# Mutating a minibinder against a BRCT domain-containing protein

The target is a BRCT domain-containing protein.

Target sequence: MIVGVQGTSSFDDYKVFLRAMGVALSGMPENDEYFYIYSAGPAKVNAMVMEFVNVSEKGMKSRGKKIKMYKVAPSWIAENFSEINYFAFLSKPSESNSKLVSEAQLNNVEVGIFKY

Starting minibinder: MSLDDIVEFARRVKEADIIIQVLRAFVRLGLMSKEEIRELGELFKERLKGKVSEEELEKLVSFLEEAAS

Predicted structure:
Amino acid sequence: MIVGVQGTSSFDDYKVFLRAMGVALSGMPENDEYFYIYSAGPAKVNAMVMEFVNVSEKGMKSRGKKIKMYKVAPSWIAENFSEINYFAFLSKPSESNSKLVSEAQLNNVEVGIFKY
Amino acid sequence: MSLDDIVEFARRVKEADIIIQVLRAFVRLGLMSKEEIRELGELFKERLKGKVSEEELEKLVSFLEEAAS
């Protein structure tokens, strides 16, 4: 399973981030061997993804599964929608969605919008 | 999976429903043994008492007891 993640510069709510990861994991098929997170930042969101991967890595490995983070530019997400199974966007309630949200929807990528 | 790190997530987040959503996925995916689920339940009782509300702690422990049964 390939997950794309993007937040806004003001997003800093780890509880909301964990909710997004729970939703992404609920969509992972039991027989899938990979859970890869392509994080388009910003730095606070990348740090949350890294922490989540570090916590989950031993449990995944003990079951023959891999979890990894890849830090990418937002343009990588836009160029690779065909590879992405789920895209999570993280922002405060008052903030507009990034253009990647509508672009992902136009490319038939499942999108989760998490505003808190 | 480091159980200590999960306890720290629960302590920081303090909202059982959020932690349970992640844990339910881990259980469904076979990422936790029944022994690990039981051990996590004991760690929650030991380390989260007084750090999260009793209501939230009861939710966490009850979920893990059901998952280990």

All structures and effects on binding here are computed rather than measured, so they may be mistaken.

## 1. I18Y

Ile18, in the binder's second helix, rests against target Lys15, Leu18 and Arg19. Is I18Y good or bad for binding?

Bad, by prediction. The variant cannot be placed reliably on the target, so the tyrosine's contacts are unknown. Its ring may be too bulky for the space isoleucine fills. The starting design is kept.

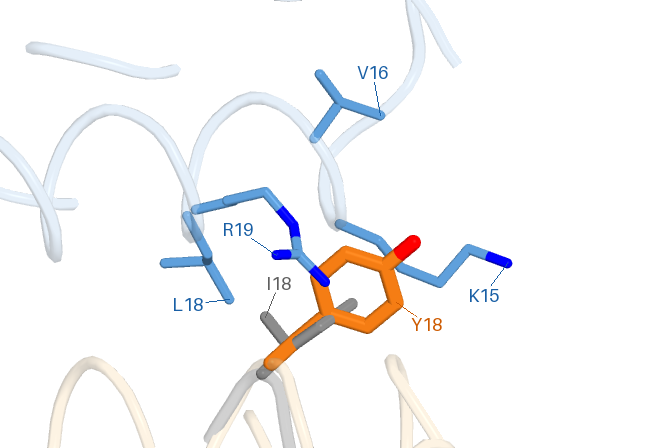
I18Y, with the old side chain in gray, the new one in orange and target Lys15, Leu18 and Arg19 in blue. Dashes in these pictures mark polar contacts in a single prediction; the text follows the consensus of the predictions, so the two can differ.

## 2. R12V, E15S and R28D

Binder Arg12, in the first helix, touches target Tyr14 and forms a salt bridge with Glu51. The binder's loop residue Glu15 pairs with target Lys15, while its second-helix Arg28 hydrogen-bonds to the target backbone at Leu25, Ser26 and Met28. How would R12V, E15S and R28D change the interaction?

They would be expected to weaken it, and are dropped. No dependable bound structure emerges. Losing the salt bridges and arginine's hydrogen-bond donors is a plausible cause, though no single mutation can be blamed.

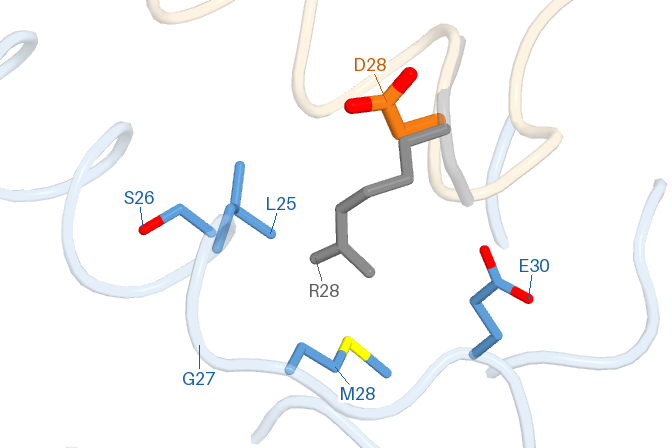
R28D laid onto the earlier design's pose, beside target Leu25, Ser26 and Met28.

## 3. Q21P, R28F and M32D

In the binder's second helix, Gln21 lies against target Gly22 and Arg28 bonds to the target backbone. Met32, in the following loop, grazes target Arg63. How's binding affected by Q21P, R28F and M32D?

Negatively, the prediction says, and the binder's placement is uncertain. Proline may distort the helix, and a phenyl ring cannot replace arginine's hydrogen bonds. The start remains the best design so far.

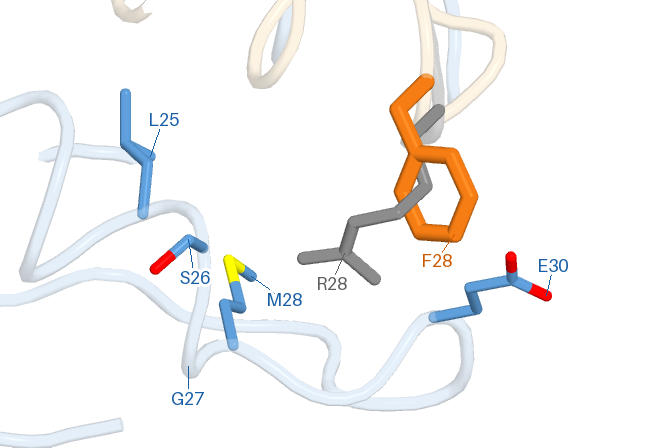
R28F overlaid on the earlier design's pose, near target Leu25, Ser26 and Met28.

## 4. I18L, L29D and L31E

Binder Ile18 meets target Lys15, Leu18 and Arg19. Binder Leu29, ending the second helix, touches target Met28, and the binder's loop residue Leu31 touches target Met60 and Arg63. Are I18L, L29D and L31E good or bad for binding?

Bad, as computed, so none is kept. The new contacts cannot be assigned, but putting carboxylates where leucines were packed probably carries a cost, since charged groups resist leaving water.

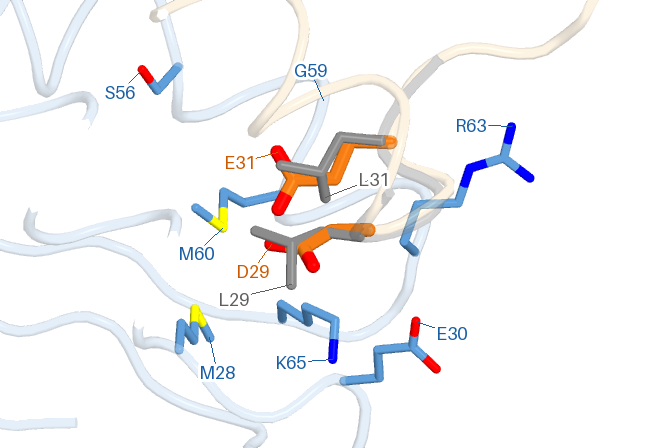
L31E and L29D laid onto the earlier design's pose, with target Met28, Met60 and Arg63.

## 5. D5K

Asp5, in the binder's first helix, leans on target Val55. How would D5K change the interaction with the target?

It is predicted to strengthen it. Lys5 still touches Val55 and adds a salt bridge with target Glu51, which suggests that an acid is poorly suited to this spot beside another acid. Binder Met1 also reaches target Gly59, and binder Phe9 reaches target Leu18. This becomes the best design so far.

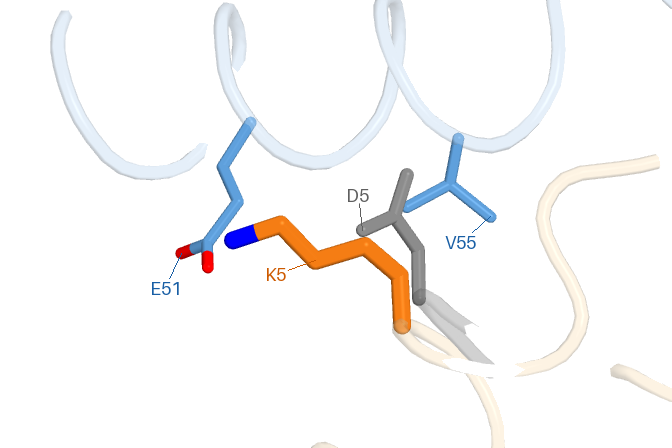
D5K beside target Glu51 and Val55.

## 6. R28S and G30I

Besides bonding to the target backbone, binder Arg28 now touches target Glu30. The binder's loop residue Gly30 hydrogen-bonds through its own backbone to target Arg63. How's binding affected by R28S and G30I?

Very negatively, in a prediction that yields no trustworthy complex. Serine is probably too short to stand in for arginine, and branched isoleucine may strain the loop. Both are discarded.

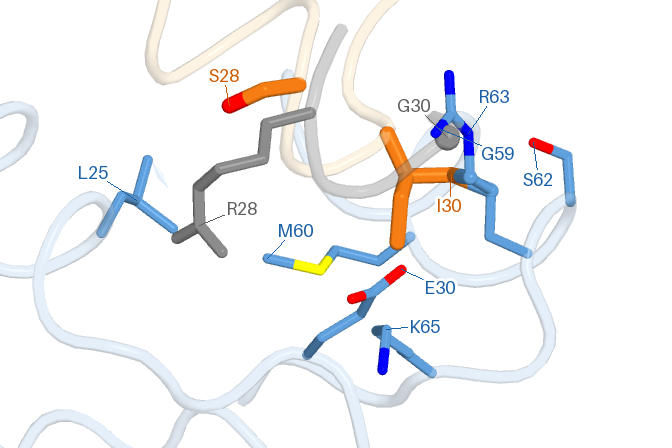
R28S and G30I, with target Leu25, Glu30 and Arg63.

## 7. F9L and L29E

Phe9, in the binder's first helix, sits among target Tyr14, Leu18, Glu51 and Val55, while binder Leu29 meets target Met28. Are F9L and L29E good or bad for binding?

Very bad, by prediction, and neither is retained. Where this variant would sit is unclear. Reduced packing at position 9, a charge at hydrophobic position 29, or both could be responsible.

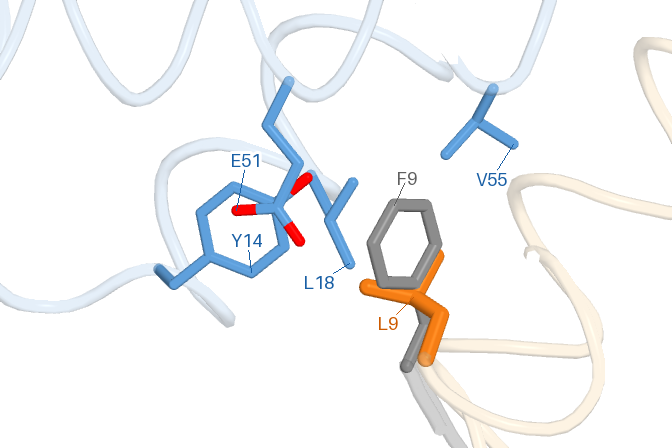
F9L among target Tyr14, Leu18, Glu51 and Val55.

## 8. S2N, F9Q and I19V

Ser2, in the binder's opening loop, only brushes target Val55, as its second-helix Ile19 does target Leu18. Binder Phe9 still contacts target Tyr14, Leu18, Glu51 and Val55. How would S2N, F9Q and I19V change the interaction?

They would strengthen it greatly, as modelled, and all are carried forward. Asn2 makes a backbone-to-backbone hydrogen bond with Val55. Gln9 hydrogen-bonds to Tyr14 while resting against it and Val55, and Val19 has no lasting target contact.

Binder Val13, Glu15 and Val22 gain packing against target Tyr14, Lys15 and Leu18, respectively, while binder Met1 loses target Val55 and binder Leu31 loses target Gly59. The new hydrogen bonds may seat the binder better, but the mutations' separate shares are unknown.

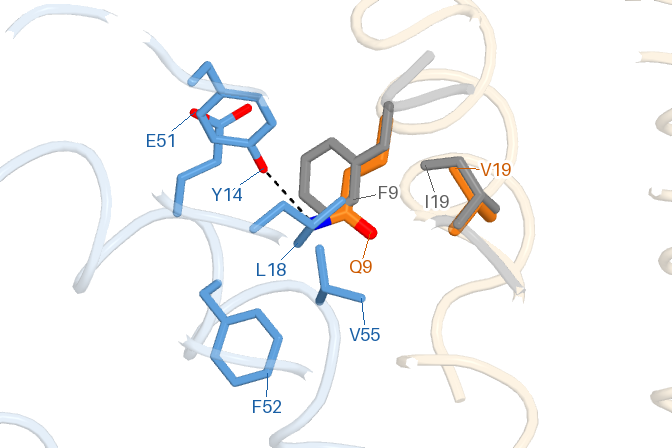
F9Q and I19V, with target Tyr14, Leu18 and Val55.

## 9. K5M and F26W

Binder Lys5 now touches only target Val55, without its salt bridge. Phe26, in the binder's second helix, lies against target Leu25 and Ser56. How's binding affected by K5M and F26W?

Positively, according to the prediction, and both are kept. The old contacts persist, with Met5 adding target Asn54 and Trp26 adding target Phe52 and Val55. Fuller nonpolar coverage around Val55 is a likely reason.

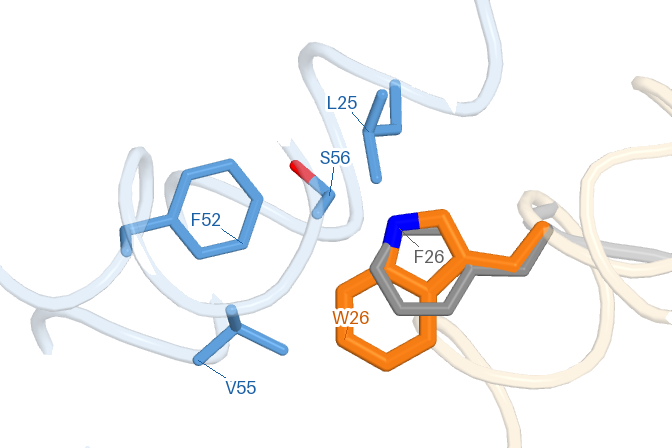
F26W beside target Leu25, Phe52, Val55 and Ser56.

## 10. Q21L, A25V and L29I

Along the binder's second helix, Gln21 meets target Gly22 and Val23, Ala25 meets target Leu25, and Leu29 meets target Met28. Are Q21L, A25V and L29I good or bad for binding?

Very bad, as computed, so they are dropped. Leu21 and Val25 keep the same partners, but Ile29 loses Met28 and only skims target Pro29, Glu30 and Lys65. Binder Met1 also leaves target Gly59. Shape may matter more than hydrophobicity here, since valine and isoleucine branch close to the backbone and can fit awkwardly in a closely packed helix.

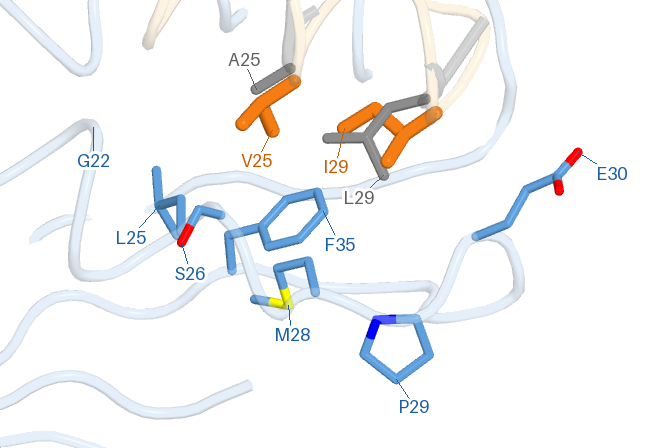
L29I and A25V, with target Leu25, Met28, Pro29 and Glu30.

## 11. W26Y and G30E

Binder Trp26 covers target Leu25, Phe52, Val55 and Ser56, and the backbone of binder Gly30 bonds to target Arg63. How would W26Y and G30E change the interaction?

They are expected to strengthen it, giving a new best design so far. Tyr26 keeps all those partners except Phe52. Binder Glu30 trades the backbone bond for packing and a salt bridge with Arg63. Binder Met5, Val13 and Leu29 also gain target Glu51, Leu18 and Leu25, respectively. The charge pair plausibly helps, although neither mutation is tested alone.

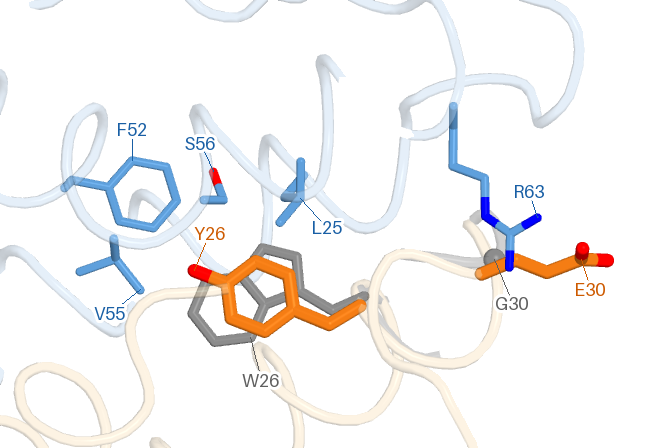
W26Y and G30E, with target Leu25, Val55, Ser56 and Arg63.

## 12. E15H and L29V

Binder Glu15 forms a salt bridge with target Lys15, and binder Leu29 rests on target Leu25 and Met28. How's binding affected by E15H and L29V?

Very negatively, by prediction, and neither is kept. His15 touches Lys15 without the salt bridge, and Val29 scarcely reaches Met28. Binder Met5, Val13 and Gln21 lose some packing too. A new salt bridge between binder Asp17 and target Arg19 apparently cannot offset these losses.

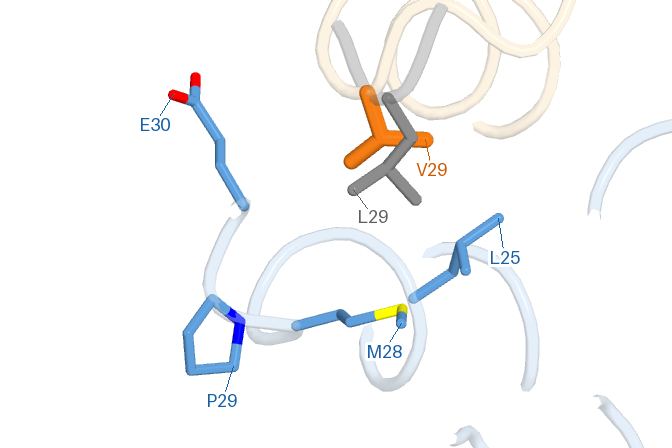
L29V near target Leu25 and Met28.

## 13. R12I and L29A

Binder Arg12 lies against target Tyr14 and pairs with Glu51, while binder Leu29 spans target Leu25 and Met28. Are R12I and L29A good or bad for binding?

Very bad, as modelled, so both are set aside. Ile12 only grazes Tyr14, and Ala29 has just a faint contact with target Arg63. Binder Tyr26 gains target Phe52, but binder Asn2, Val13 and Glu15 lose packing. The shorter side chains probably lack the necessary reach, and isoleucine has no charge to offer Glu51.

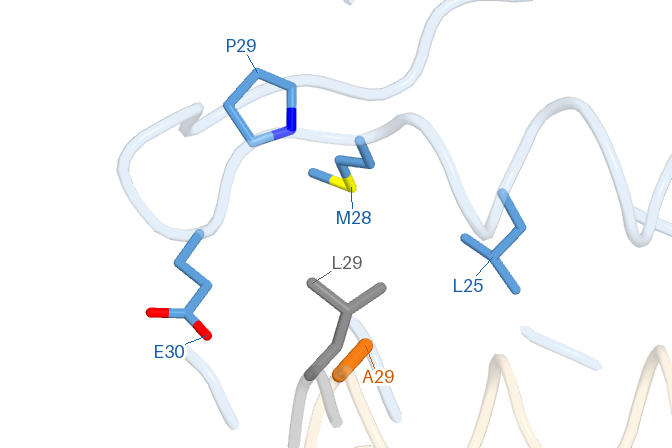
L29A beside target Leu25 and Met28.

## 14. M1I, M5R and L31K

The binder's terminal Met1 touches target Val55, Ser56 and Gly59. Its Met5 touches target Glu51, Asn54 and Val55, and its Leu31 touches target Gly59, Met60 and Arg63. How would M1I, M5R and L31K change the interaction?

They would weaken it greatly, the prediction says, and are dropped. Ile1 makes only glancing contacts. Arg5 keeps Asn54 and Val55 but, despite its charge, does not pair with Glu51. Lys31 shifts to target Gly64 and Lys65, bonding to the latter's backbone. Binder Val13, Arg28 and Leu29 each lose some contact. Lost nonpolar packing around Gly59 may contribute.

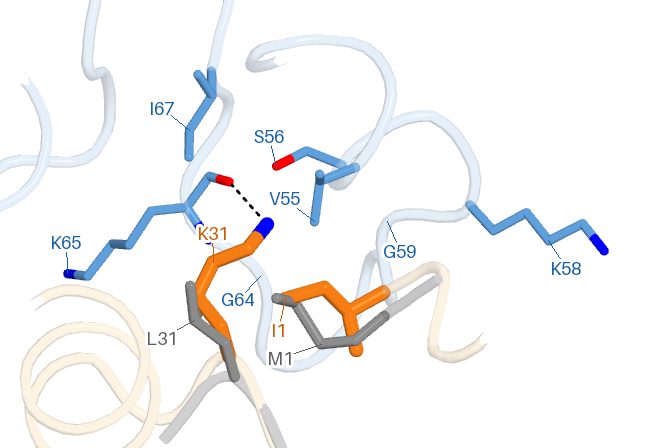
L31K and M1I, with target Val55, Gly59, Gly64 and Lys65.

## 15. R12V and V13L

In the binder's first helix, Arg12 engages target Tyr14 and Glu51, and Val13 nestles against target Tyr14, Lys15 and Leu18. How's binding affected by R12V and V13L?

Very negatively, as computed, and neither is retained. Val12 makes no consistent target contact, and Leu13 keeps only Lys15. Binder Gln9, Gln21 and Leu29 also lose packing. The missing salt bridge, a poor fit for the larger leucine, or both may explain it.

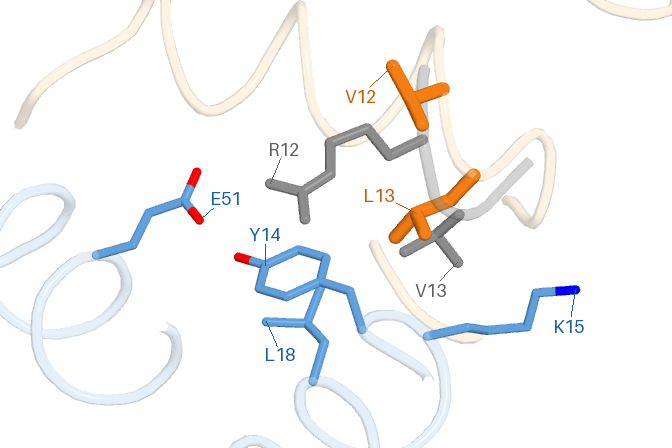
V13L and R12V, with target Tyr14, Lys15, Leu18 and Glu51.

## 16. V13E

Binder Val13 still sits against target Tyr14, Lys15 and Leu18. Is V13E good or bad for binding?

Very bad, by prediction, so valine stays. No reliable bound arrangement is found. Although Lys15 offers an opposite charge, a longer, charged side chain probably fits poorly against Tyr14 and Leu18.

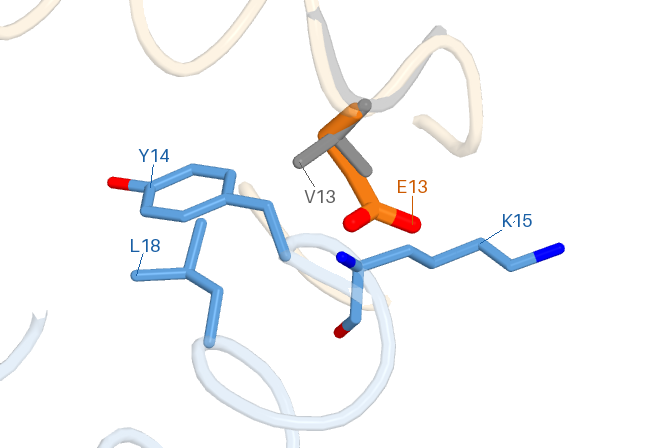
V13E laid onto the earlier design's pose, beside target Tyr14, Lys15 and Leu18.

## What does this target want from a binder?

The best design overall is variant 11, predicted to bind far better than the start. It carries S2N, D5M, F9Q, I19V, F26Y and G30E.

Its sequence: MNLDMIVEQARRVKEADIVIQVLRAYVRLELMSKEEIRELGELFKERLKGKVSEEELEKLVSFLEEAAS

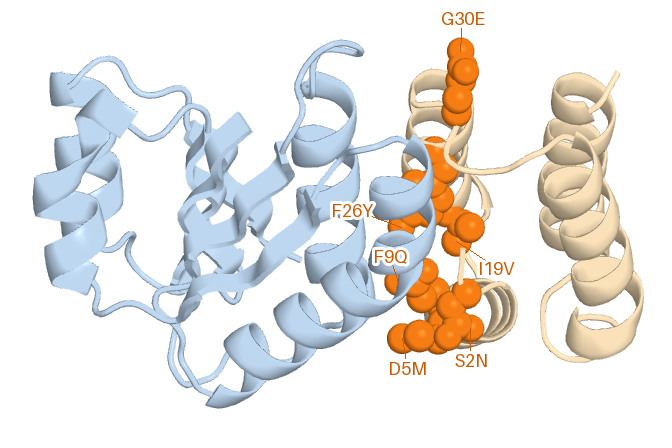
The whole final complex, with the target in pale blue, the binder in pale orange and side chains that differ from the start as orange spheres.

The predictions favor closely fitted nonpolar side chains. Binder Val13 and Ile18 cover the area around target Leu18, binder Leu29 reaches target Leu25 and Met28, and binder Met1, Met5 and Leu31 line the target helix from Glu51 to Arg63. An aromatic ring at binder position 26 spans target Leu25 and Val55.

Around that packing, they favor matched polar partners: binder Gln9 with target Tyr14, and binder Arg12, Glu15 and Glu30 with target Glu51, Lys15 and Arg63, respectively. Binder Arg28 and the backbone of Asn2 hydrogen-bond to the target's backbone.

They disfavor tyrosine at binder position 18 and glutamate at 13, and prefer lysine to aspartate at 5. Every variant replacing binder Arg12, Glu15, Gln21, Arg28, Leu29 or Leu31 also fares worse, so these are sensible to keep, although each is changed only alongside other mutations.